Interviewer: A methionine sits exposed in a loop at this binding site. What protein is it part of, and what are the starting sequences?

Designer: It belongs to a BspA family leucine-rich repeat surface protein from Mycoplasma capricolum, possibly a single domain of it. The binder is a helical miniprotein of 91 residues. All structures and binding effects here come from a prediction model, not from laboratory measurement.

Interviewer: So the target reads: MTIVQKNTKKVPKHLPLKINSLDETFKGLKSEKIENLEKWDTKNIKFLTKTFVDTDNFNQSINSWDVSNVIDMTKAFAGAKKFNIKFKFLRYIKG

And the starting binder, our first working design, reads: EKEELKEFLKVFKKLEKIFLSIAGSSGGEDSPETERIAAFLILSSLKKYIKKLGAKALRELINYFSKKPSYEPSYKKFIKEIIKIIKEKLK

How do they meet?

Designer: Binder helices 1 and 2 lie across target loops that present that methionine, M73, along with V67 and F77.

Interviewer: What does S45Y do in helix 2?

Designer: Predicted binding is sharply reduced. Binder S45 hydrogen-bonds to the backbone of target V67, but with tyrosine the model finds no reliable complex. A ring probably cannot fit so close to the target's main chain.

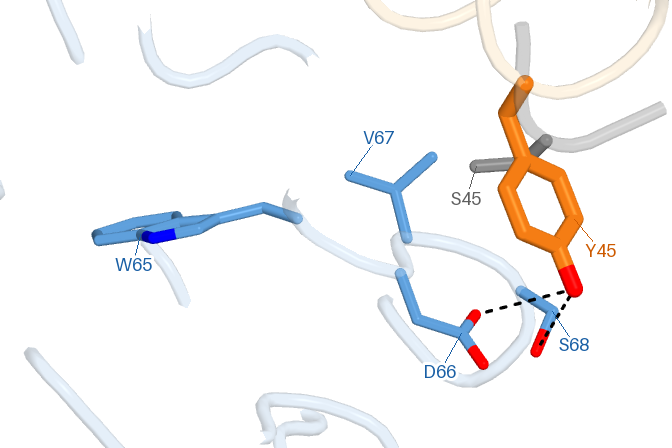
S45Y beside target W65, D66, V67 and S68, with the old side chain gray, the new one orange and target residues blue. The close-ups each come from a single predicted structure, whose polar contacts are dashed; the text goes by what most predictions agree on, which may be fewer bonds.

Interviewer: And L41H, a turn away?

Designer: The modelled interaction gets far weaker. Binder L41 nestles among target I62, V67 and F77, whereas the histidine variant has no dependable placement. That hydrophobic patch likely offers a polar ring little in return for shedding its water.

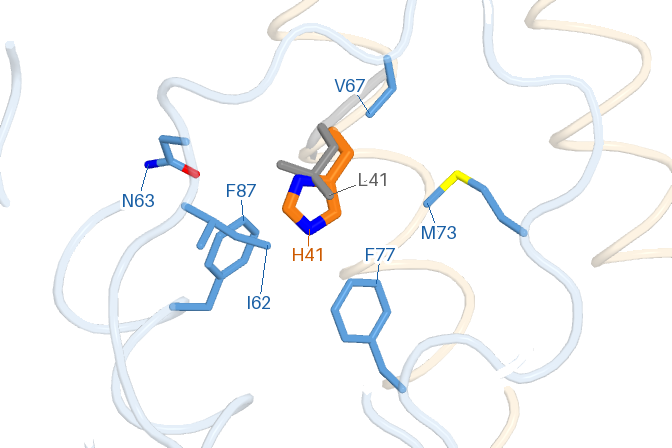
L41H overlaid on the earlier pose, with target I62, V67 and F77.

Interviewer: What about L41T with K48A?

Designer: The predicted effect is strongly negative, and the docking is uncertain. Binder K48 only grazes target S64 and D66, so I suspect the loss of L41, though the pair doesn't isolate it. Threonine is shorter and more polar than leucine.

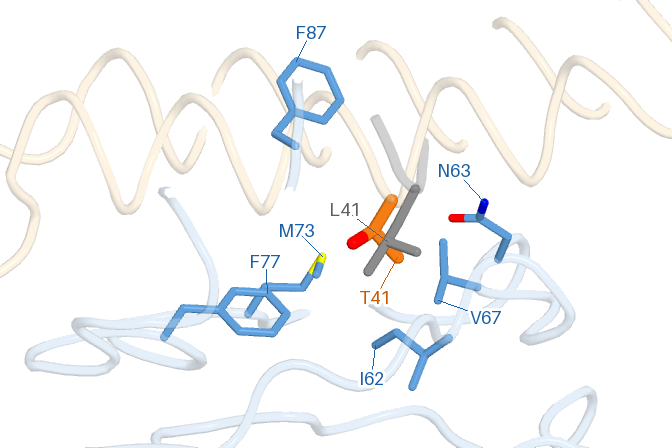
L41T near target I62, V67 and F77.

Interviewer: How do F40D and Y49K fare together?

Designer: Predicted binding is essentially unchanged, so the working design stays. Binder F40 rests against target F87 and R91; aspartate keeps F87, meets F89 and hydrogen-bonds to N63. Binder Y49 hydrogen-bonds to target K43 and S68, while lysine merely brushes D66 and S68. Elsewhere, binder K14 loses its bond to target N69. Gains and losses may cancel.

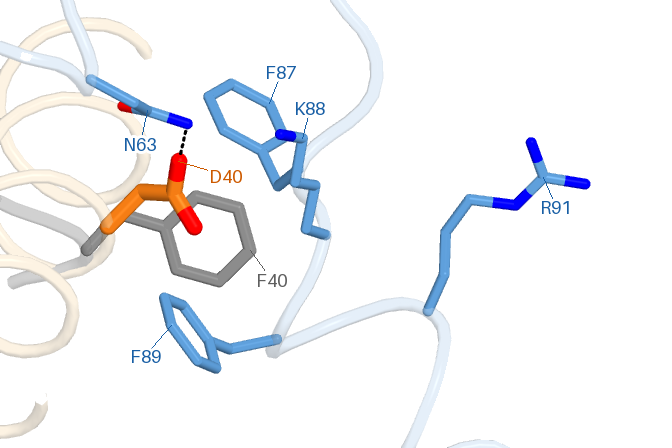
F40D with target N63, F87, F89 and R91.

Interviewer: Take S31I with R36D.

Designer: That variant is predicted to bind much worse, with no trustworthy pose. Binder S31, in a loop, skims target F77 and A78. Binder R36 sits near the like charge of target K88, so an acid looks sensible there. The contacts don't explain the result.

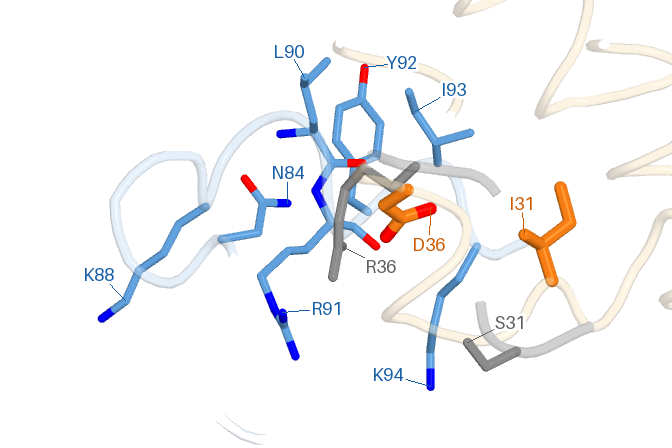
R36D and S31I, with target residues including N84, K88 and R91.

Interviewer: What happens with E33V and I42H?

Designer: The modelled interaction weakens greatly. Binder E33 lies against target N84, and I42 just reaches V67; afterwards, no arrangement is convincing. Valine is a poorer helix former, and histidine brings polarity beside a hydrophobic patch, so either could be responsible.

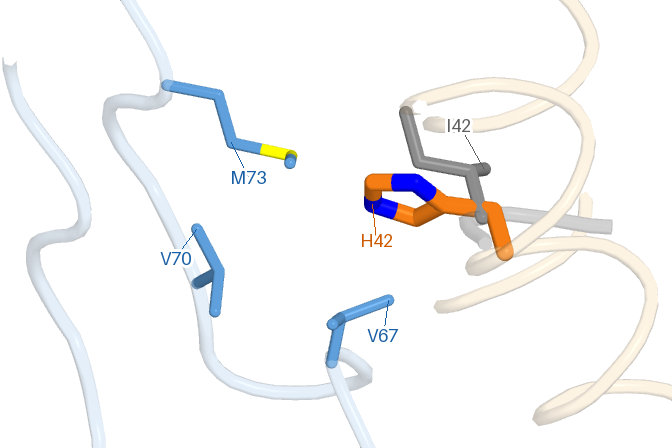
I42H near target V67, V70 and M73.

Interviewer: And L15K plus A38I?

Designer: Predicted binding falls steeply, and the complex is poorly defined. Binder L15, in helix 1, covers target V67 and S68, while A38, in helix 2, meets M73. Lysine may bury a charge, and isoleucine may crowd a space suited to a methyl group.

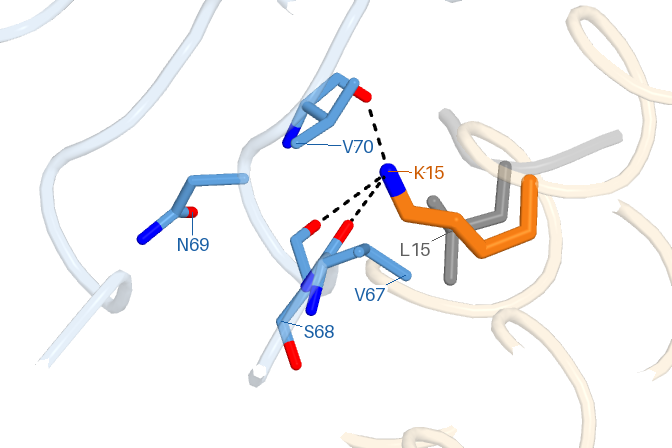
L15K beside target V67, S68, N69 and V70.

Interviewer: What comes of I18F with S31Y?

Designer: The predicted effect is negative. Phenylalanine at binder position 18 touches the same target residues as isoleucine: V70, I71 and M73. Tyrosine at 31 settles against target K75 and A78, and binder K48 and Y49 gain hydrogen bonds. The added contacts don't account for the decline, though extra bulk may strain the fit.

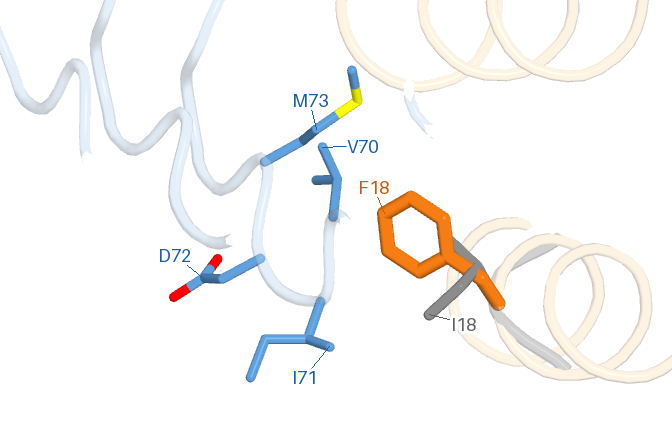
I18F with target V70, I71 and M73, the old binder overlaid on the new pose.

Interviewer: How about S45T with K84E?

Designer: The modelled interaction gets stronger, and this becomes the working design. Threonine keeps serine's bond to the backbone of target V67, adds one to that of W65, and fits against D66, V67 and S68. It plausibly fills space that tyrosine would overfill. Binder position 84, in helix 4, makes no lasting target contact either way, but neighboring I85 now meets target F89, so threonine can't take sole credit.

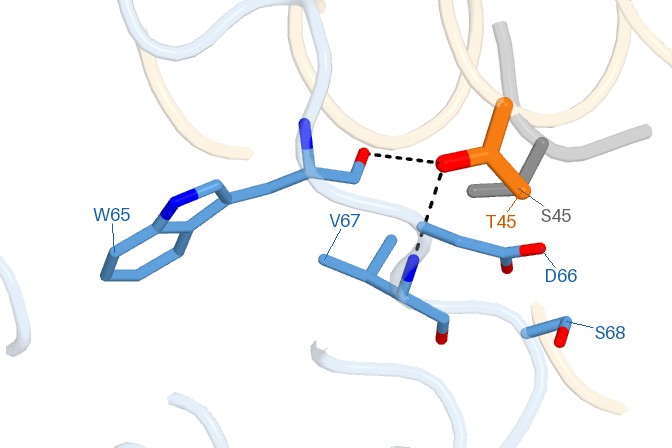
S45T with target W65, D66, V67 and S68.

Interviewer: What does I18V do on that background?

Designer: Predicted binding is improved, and the swap is carried forward. Valine retains target I71 and M73 but lets go of V70, and binder I85 leaves target F89. Perhaps a smaller side chain lets helix 1 seat more comfortably, which would also fit the phenylalanine result.

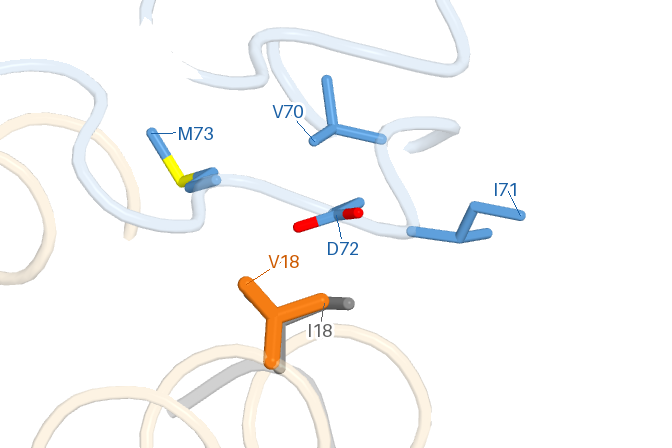
I18V near target V70, I71 and M73.

Interviewer: And K14R together with S44I?

Designer: This variant is predicted to bind better, so both swaps join the working design. Arginine preserves lysine's hydrogen bond to the backbone of target S68, and trades the one to N69 for close contact with N69 and I71. In helix 2, isoleucine leans on target N63, whose backbone the serine bonds to. Broader surface contact may outweigh the lost bonds, though the two contributions can't be separated.

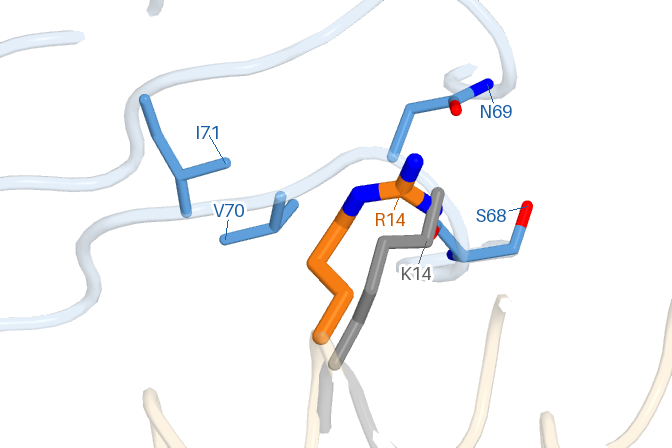
K14R with target S68, N69 and I71.

Interviewer: What is the effect of I42W?

Designer: It is predicted to be strongly negative. Where isoleucine is at the fringe of target V67, tryptophan reaches M73, and binder L15 loses its hold on V67. The large ring probably disturbs the surrounding packing; the histidine variant also puts a ring here.

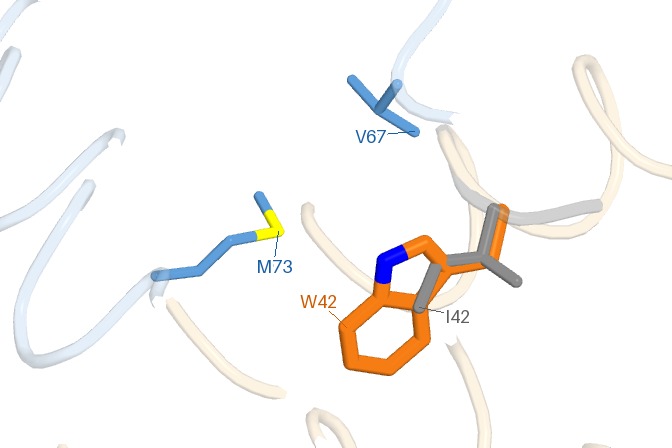
I42W with target V67 and M73.

Interviewer: How does F40Y with L43I compare?

Designer: Predicted binding stays about level, and neither swap is kept. Binder F40 by now rests on target N63. Tyrosine adds a hydrogen bond there and touches target I85, F87, L90 and I93, while binder position 43 shifts from target F89 to L90. As with aspartate, bonding to N63 comes with no net gain.

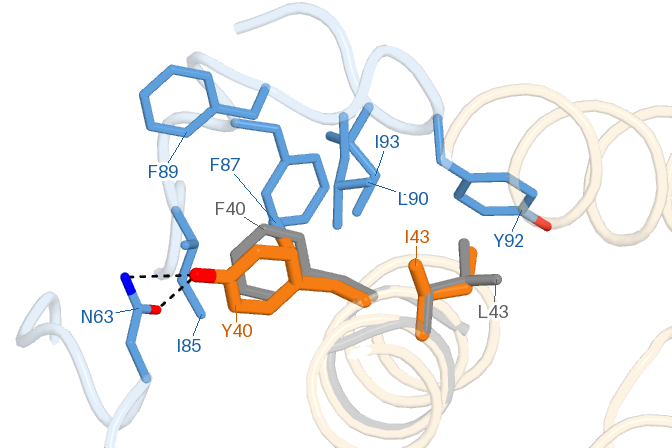
F40Y and L43I with target residues including N63, F87, F89 and L90.

Interviewer: What about S21K in helix 1?

Designer: The modelled interaction is much the same, so serine stays. It has no persistent target partner, whereas lysine forms a salt bridge with target D72. Water probably competes for those charges, leaving little benefit.

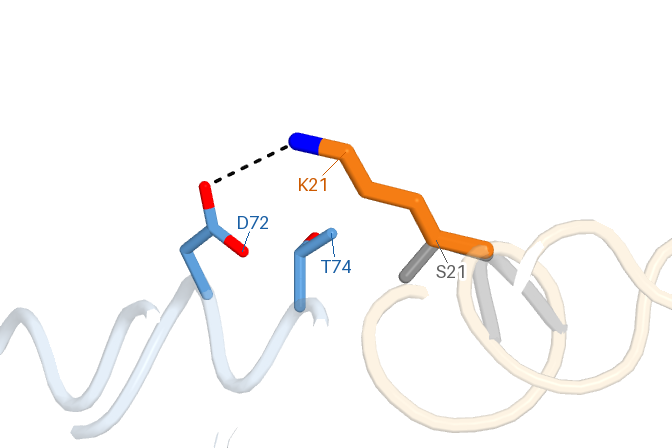
S21K near target D72 and T74.

Interviewer: And I37F with Y49F?

Designer: Predicted binding is reduced. Binder position 37 still contacts target F77 and F83. Position 49 stays against target S68 but loses its hydrogen bond, and binder S31 slips off target A78. The missing hydroxyl could matter, but the earlier Y49K variant holds level without it, so crowding at 37 is also plausible.

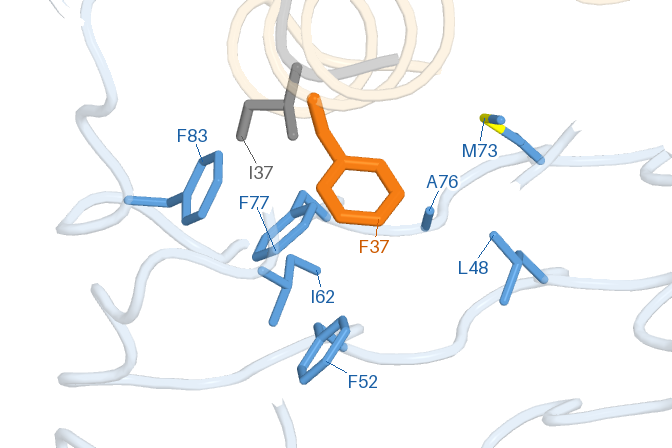
I37F among target residues including M73, F77 and F83.

Interviewer: What do R14L and R36L do?

Designer: The pair is predicted to bind worse. Leucine at 14 still touches target N69 and I71, but cannot hydrogen-bond to the backbone of S68. At 36, a faint contact with target F83 disappears. The lost bond is a likely cause, although both variants that replace R36 fare poorly.

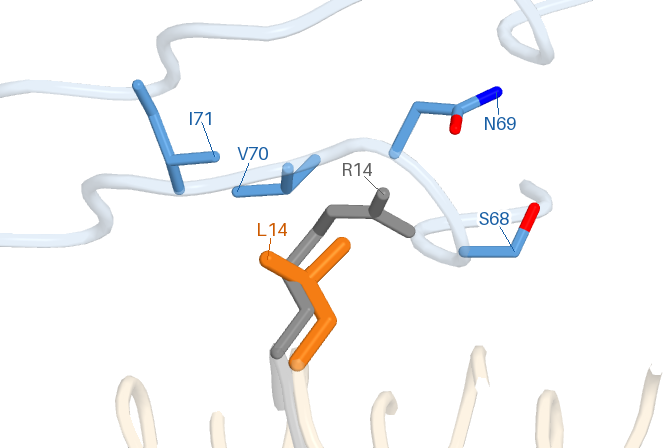
R14L with target S68, N69 and I71.

Interviewer: Which design comes out best overall?

Designer: The one carrying K14R, I18V, S44I, S45T and K84E. It is predicted to bind far better than the start, with a confidently modelled interface.

Its sequence is: EKEELKEFLKVFKRLEKVFLSIAGSSGGEDSPETERIAAFLILITLKKYIKKLGAKALRELINYFSKKPSYEPSYKKFIKEIIEIIKEKLK

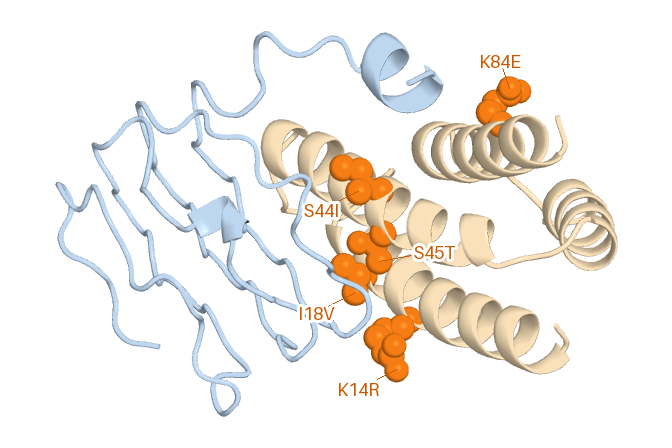
The final complex, with the target pale blue, the binder pale orange and side chains that differ from the start as orange spheres.

Interviewer: So what does this target want from a binder?

Designer: The predictions favor a snug hydrophobic center. Binder L41 covers target I62, V67 and F77, with L15 on V67 and I37 on F77 and F83. Binder V18, I22 and A38 surround target M73, and a compact side chain does best at 18.

Around that center, they favor hydrogen bonds to the target's loop backbone: binder T45 to V67, R14 to S68, D30 to K75, and T34 to F77 and A78. Position 45 seems to suit a small hydroxyl-bearing residue, and 14 a long hydrogen-bond donor. Binder I44 against target N63 completes the edge, where position 40 appears tolerant.

They disfavor polar replacements at 41 and bulky rings at 42 and 45, and, less certainly, charge at 15 or added bulk at 18, 37 and 38. Extra contacts alone, even a salt bridge, need not improve predicted binding.